Researcher: A tyrosine stands among the charged side chains of one helix on our target, a putative kinase from Legionella massiliensis. The binder is an 87-residue minibinder.

Target sequence: MSAMEYQTYNIEFMKNRQPRVFAVAGAPAAGKTTFVQQQIQTGVFPSAAFIHDCDLTMQNLKGYQEDLQRHGSAFAFSKWEMPARYLAEEELAEALRRKQDIIYDRSCALNSSLSFLEHLVTEKNYQLYFYYLEVDVETAERRALAREKATGRHVPVSLIKERISSLQKLLPAYQRLAHYFSSSPANIYD

Starting binder: MKTKLEKLKAEYIAILRELDRKEKADPEDIAELFKILAEVEKLLKEKREEYFKKGNYGDDDFDDYDELDELFDFHFLVKLAIYDLLE

Predicted complex (target, then binder):
Amino acid sequence: MSAMEYQTYNIEFMKNRQPRVFAVAGAPAAGKTTFVQQQIQTGVFPSAAFIHDCDLTMQNLKGYQEDLQRHGSAFAFSKWEMPARYLAEEELAEALRRKQDIIYDRSCALNSSLSFLEHLVTEKNYQLYFYYLEVDVETAERRALAREKATGRHVPVSLIKERISSLQKLLPAYQRLAHYFSSSPANIYD
Amino acid sequence: MKTKLEKLKAEYIAILRELDRKEKADPEDIAELFKILAEVEKLLKEKREEYFKKGNYGDDDFDDYDELDELFDFHFLVKLAIYDLLE
């Protein structure tokens, strides 16, 4: 079924039920992307949900891919990151208008993230399903170093510490706001 | 930057409180929200230029943009308020 045909069938369904937002929070290298993919694969997250992810939006731009290939990642990112953010915002606004289920893949460590999710719950009648991936600093640092060797992306320990601290400060508010709240270890082994 | 953003947030909240006392927004209320949006866009441009001037942009990492993310998130909330008032 094409995206257009699927969209037609889903518009009426979504307007007649309470929409859901699935937010996954965790420090850098906590495994958020893998977790999201697993929840979609197992049916816990709806496969038809709109995924709000600025990096994914940018990577799907033909212009970004062309500049990445020809000029490297630094150039492509600096040129495309703002257009991608604006496009992702417009797509999210449309998903909200259609009352689609949303997978919210933005940092939840900011007061602005909490404010936005509060807005969805109180003003747009969304149910919040919040998933906190718990990871200690040492484990996150080890995983970030391994990822750096594979991808070249450096994640400073100071950023990891700051994100964990910020998330812990906001967790009580997320707990009060969420219809469903889960806290699970991101690093149950090693 | 935070002082300017805090002032814009206060202006936004004041407009929302004024709108709660009305059955319908008038064109001036919507225009004031667009003014706030324009000021946030100006701050985004300034902060983005500062970020890339320092040379941190090569890591392809949206998470390193916390200061920009606050501005973008507020920008989107203002935009959503405008969309709601126009419909």

Modeller: That tyrosine is the target's Y86, and the binder meets the site mainly through its third helix, helped by its second. Every structure here, and every gain, loss or tie, is computed rather than measured.

Researcher: Is the interaction likely to be reinforced by R to M at position 48 with L to P at position 80?

Modeller: No, likely severely undermined. The binder's R48, in helix 2, pairs with target E81 and hydrogen-bonds to the S78 backbone, while its L80 rests on target A93 and L96. Methionine cannot form that salt bridge and proline tends to break helices, so either could explain why no reliable placement emerges.

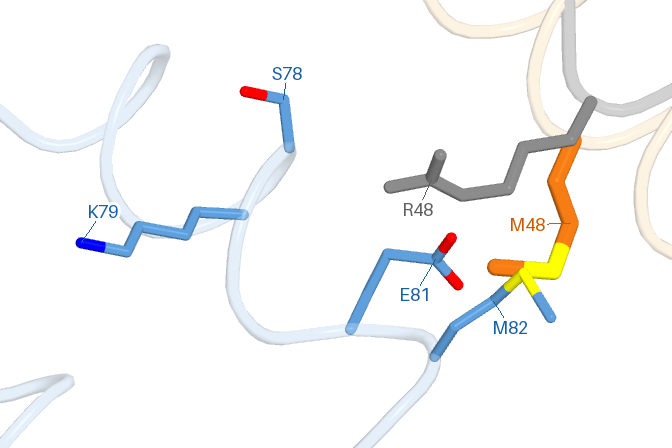
R to M at position 48, overlaid on the earlier pose near target S78, E81 and M82, with the old side chain gray, the new one orange and target residues blue. Dashes in these pictures mark polar contacts in a single prediction; the text follows the consensus of the predictions, so the two can differ.

Researcher: Is F to I at position 62, D to Y at 66 and F to N at 72 an upgrade or a downgrade?

Modeller: A predicted downgrade. In helix 3, position 62 trades a broad patch including target F77 for L159 alone. Position 66 loses its salt bridge to target R163, and 72 keeps R85 but leaves M82 and Y86. Any of these losses could matter.

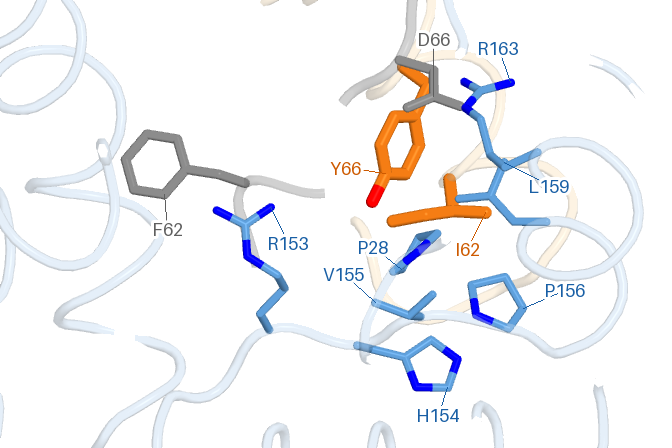
F to I at position 62 and D to Y at 66, with the old binder overlaid on the new pose near target L159 and R163.

Researcher: Does F to T at position 52 with D to L at 59 reduce binding?

Modeller: No, predicted binding roughly holds. Threonine gives up the ring's contacts with target F77, S78 and E81, and loop position 59 only grazes the target either way. The binder shifts, bringing its L44 against target Y86, which may compensate. The starting design remains the current lead.

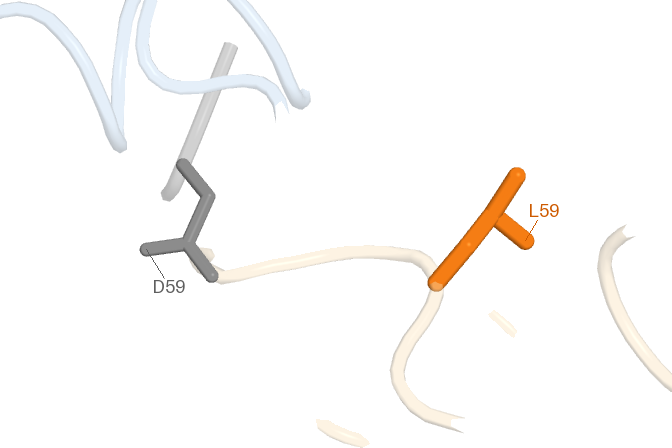
D to L at position 59, with the old binder overlaid on the new pose and no target residue close enough to draw.

Researcher: How is the thermodynamic favourability of binding affected by D to N at position 61, F to Y at 76 and L to N at 77?

Modeller: It goes down sharply in the prediction, leaving no trustworthy pose. The binder's D61 has no lasting contact to lose, but its F76 and L77 both cover target F116. Adding polar groups to that greasy patch may be costly.

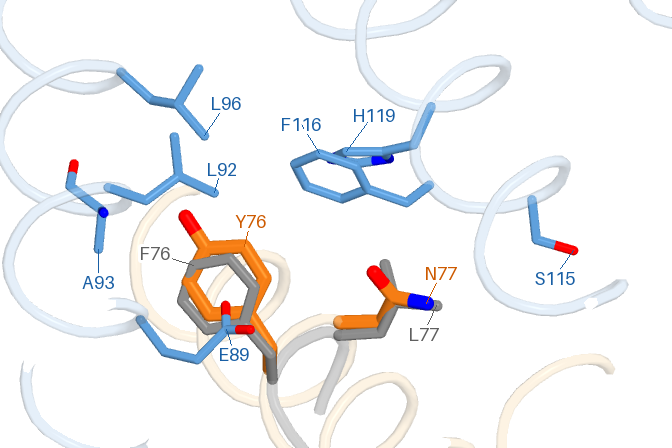
F to Y at position 76 and L to N at 77, near target L92, F116 and H119.

Researcher: Is F to R at position 76, alone, likely to reinforce the interaction?

Modeller: No, likely to undermine it. Arginine keeps contact with target L92 and F116, pairs with E89 and hydrogen-bonds to H52 and Y104, but approaches the positive R106. The pose also moves, and the binder's R48 loses its bonds to target S78 and E81. Those costs may outweigh the gains here.

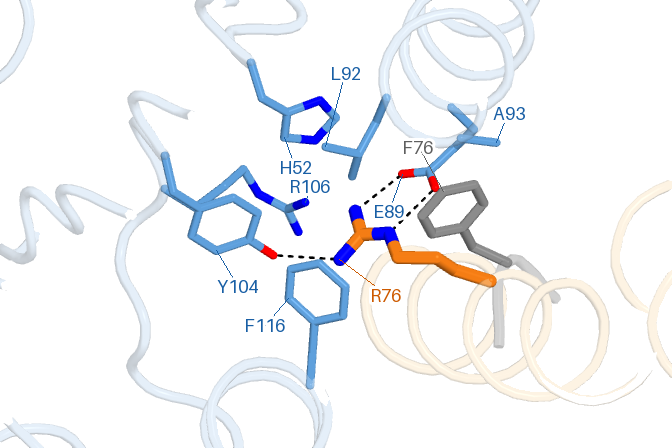
F to R at position 76, among target H52, E89, Y104, R106 and F116.

Researcher: Is that same swap with D to E at position 63 and D to V at 64 an upgrade or a downgrade?

Modeller: A predicted upgrade, and this variant becomes the current lead. The binder's R76 again reaches target E89 and Y104. In a shifted pose, its R48 bonds to target Y86 and its Y51 to E81. Since arginine alone fares worse, the companion swaps apparently matter, yet neither new residue holds a target contact, so the contacts don't explain how.

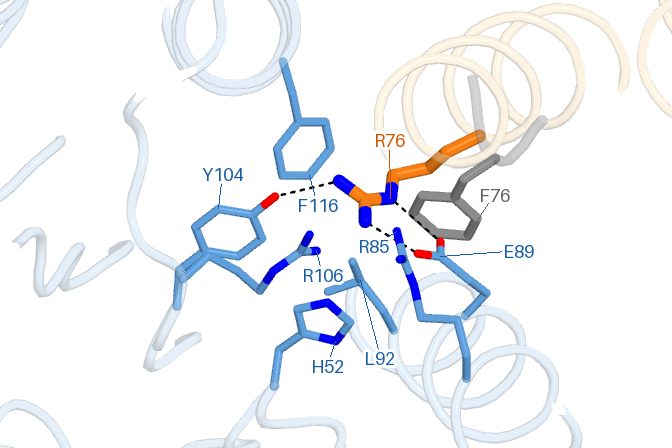
F to R at position 76, near target R85, E89, Y104 and R106.

Researcher: Does N to S at position 56, F to K at 72 and E to D at 87 reduce binding?

Modeller: Yes, predicted binding falls steeply, with no dependable pose. In the binder's loops, N56 touches target F77 and E87 only brushes R97. Its F72 lies across target M82, R85 and Y86. Lysine there would replace a flat ring with positive charge beside an arginine, a plausible but unisolated cause.

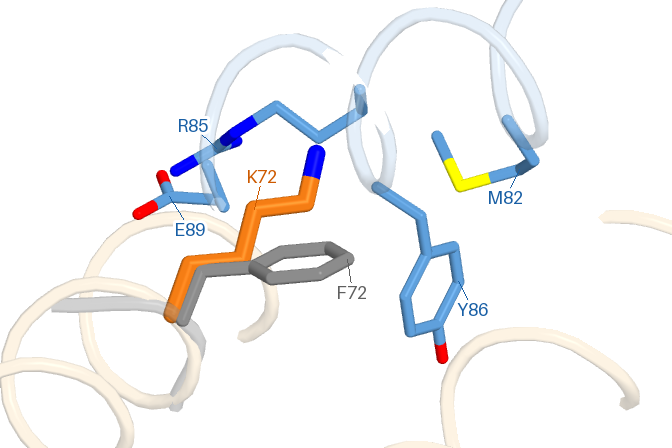
F to K at position 72, overlaid on the earlier pose beside target M82, R85 and Y86.

Researcher: What do Y to W at position 51, L to A at 68 and D to Q at 69 do to the favourability of binding?

Modeller: It is predicted to go far down. Positions 51 and 68 still touch target M82, but tryptophan loses the hydrogen bond to E81. At 69, salt bridges to target R85 and R106 become neutral hydrogen bonds. Those arginines probably prefer an acid, though all three swaps may contribute.

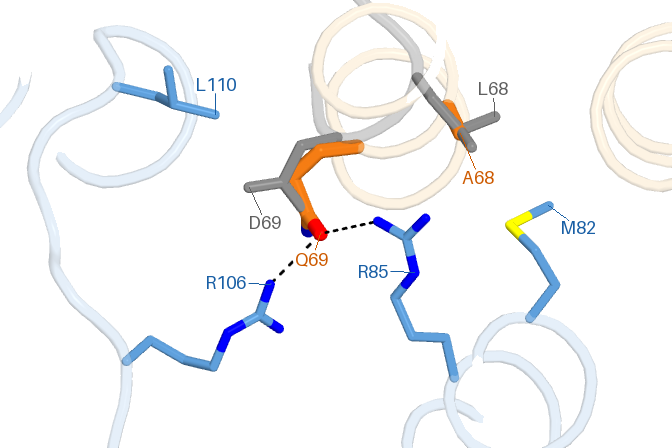
D to Q at position 69 and L to A at 68, near target M82, R85 and R106.

Researcher: Are R to M at position 76 and E to V at 87 likely to reinforce the interaction?

Modeller: No, likely to undermine it. Methionine nestles against target L92, A93, L96 and F116 but gives up the E89 salt bridge and Y104 hydrogen bond, while valine loses a faint contact with R97. In this background, extra nonpolar contact seems not to replace the polar links.

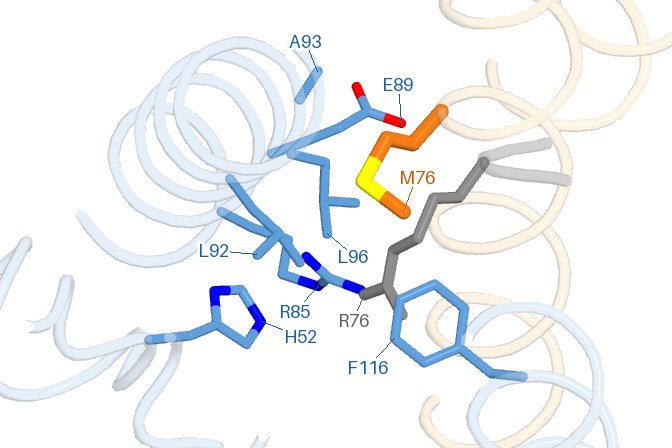
R to M at position 76, among target E89, L92, L96 and F116.

Researcher: Is D to T at position 66 an upgrade or a downgrade?

Modeller: An upgrade by prediction, and it is carried forward. Aspartate pairs with target R163 but sits near the negative E162. Threonine hydrogen-bonds to R163 without that charge, probably easing repulsion. The earlier tyrosine is neutral too, but hardly reaches R163.

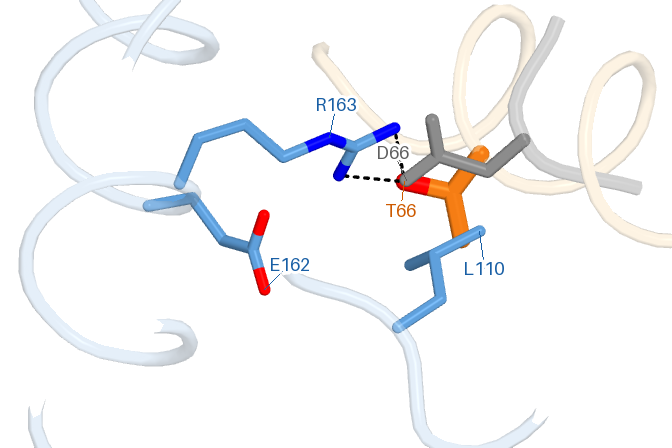
D to T at position 66, beside target L110, E162 and R163.

Researcher: Does L to Q at position 44, F to L at 62 and L to H at 80 reduce binding?

Modeller: Yes, it reduces predicted binding. Glutamine gains a hydrogen bond to target Y86, but position 62 loses S158 while keeping L159 and E162, and histidine only skims A93 and L96. Looser packing at both ends of helix 3 may be responsible.

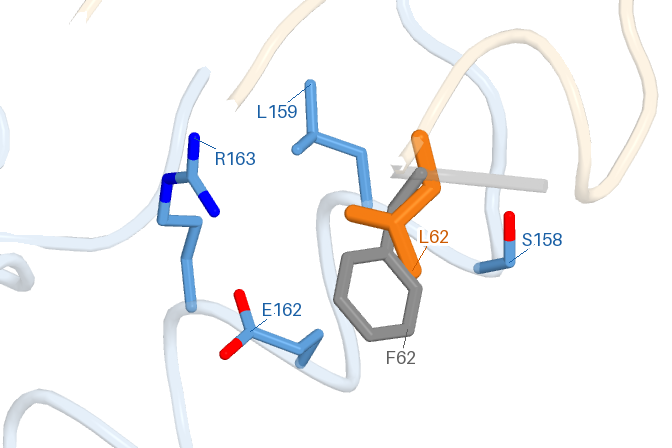
F to L at position 62, near target S158, L159 and E162.

Researcher: How does R to S at position 48 affect the favourability of binding?

Modeller: The modelled favourability goes down. In the current lead, arginine again bonds to the target's S78 backbone and E81, and lies against M82. Serine seems too short to do any of this well, only grazing M82 and Y86.

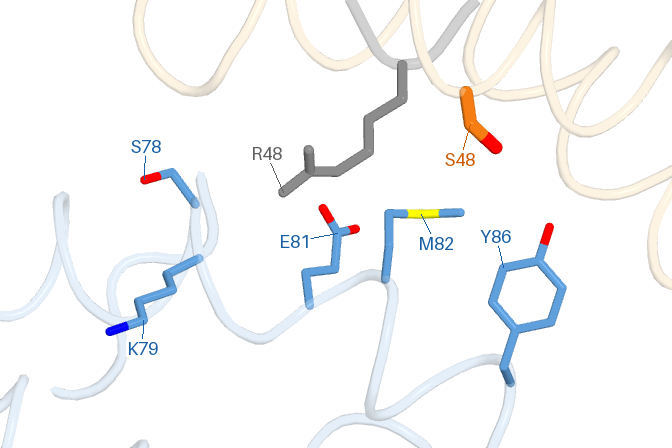
R to S at position 48, near target S78, E81, M82 and Y86.

Researcher: Is D to Y at position 73 likely to reinforce the interaction?

Modeller: No, likely to leave it about as is, so the aspartate stays. Tyrosine trades a hydrogen bond to target S112 for bonds to Y104 and S113, and spreads over L110 and F116. The richer contacts don't explain the tie.

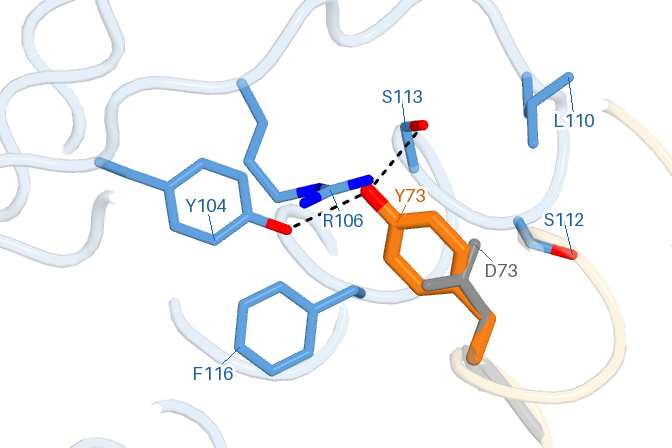
D to Y at position 73, among target Y104, S112, S113 and F116.

Researcher: Is Y to K at position 83 an upgrade or a downgrade?

Modeller: A computed downgrade. Tyrosine, late in helix 3, hydrogen-bonds to target E90 and covers A93. Lysine instead lies against R97, and the binder's L80 also loses A93. The ring and hydroxyl appear to help seat this end of the helix.

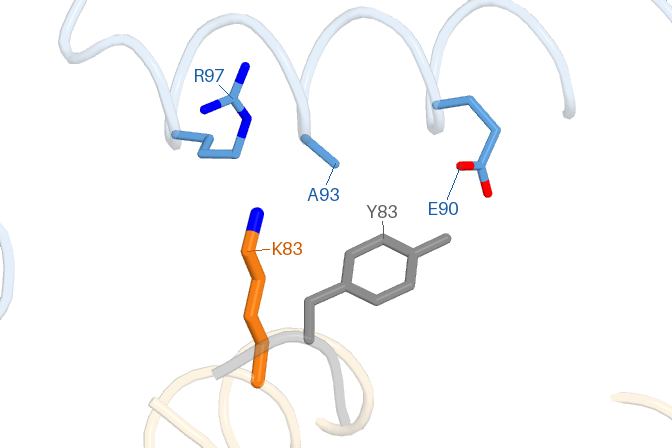
Y to K at position 83, near target E90, A93 and R97.

Researcher: Does F to Y at position 52 with L to I at 68 reduce binding?

Modeller: No, predicted binding increases, and both swaps are kept. Position 52 leaves target F77, stays on S78 and gains a hydrogen bond to E81. Isoleucine just brushes target R85, and the binder's E41 now meets Y86. The added hydroxyl may help, but its effect isn't isolated.

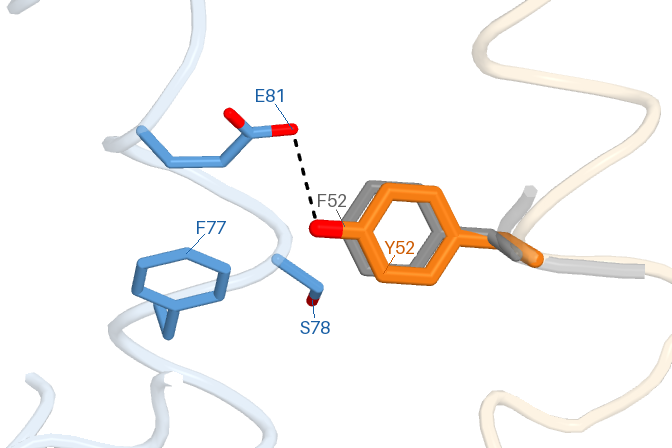
F to Y at position 52, beside target F77, S78 and E81.

Researcher: Which design comes out best overall?

Modeller: That last variant, predicted to bind far better than the start, with a confidently modelled interface. It carries the binder's Y52, E63, V64, T66, I68 and R76.

Final binder: MKTKLEKLKAEYIAILRELDRKEKADPEDIAELFKILAEVEKLLKEKREEYYKKGNYGDDDFEVYTEIDELFDFHRLVKLAIYDLLE

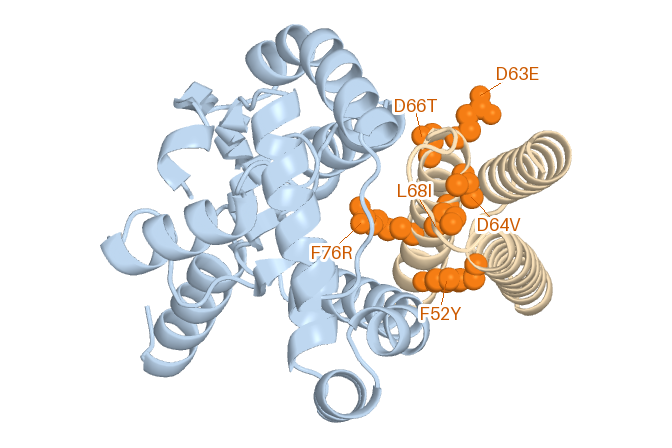
The final complex, with the target pale blue, the binder pale orange and side chains that differ from the start as orange spheres.

Researcher: What does this target want from a binder?

Modeller: The predictions favor an intact third helix mixing broad side chains with matched polar groups. Single swaps support a small, neutral hydrogen bonder at binder position 66 for target R163, tyrosine at 83 for E90 and A93, and arginine over serine at 48, beside M82. Position 73 accepts aspartate or tyrosine.

Combined swaps suggest, less firmly, phenylalanine at binder position 62 against target L159 and at 72 against M82 and Y86, an acid at 69 for R85 and R106, leucine at 80 on A93 and L96, and tyrosine at 52 for E81. Arginine at 76 reaches target E89 and Y104, but is favored only alongside the swaps at 63 and 64.

The predictions argue against proline in helix 3, shrinking the aromatic anchors, neutralizing position 69 and leaving an acid beside target E162.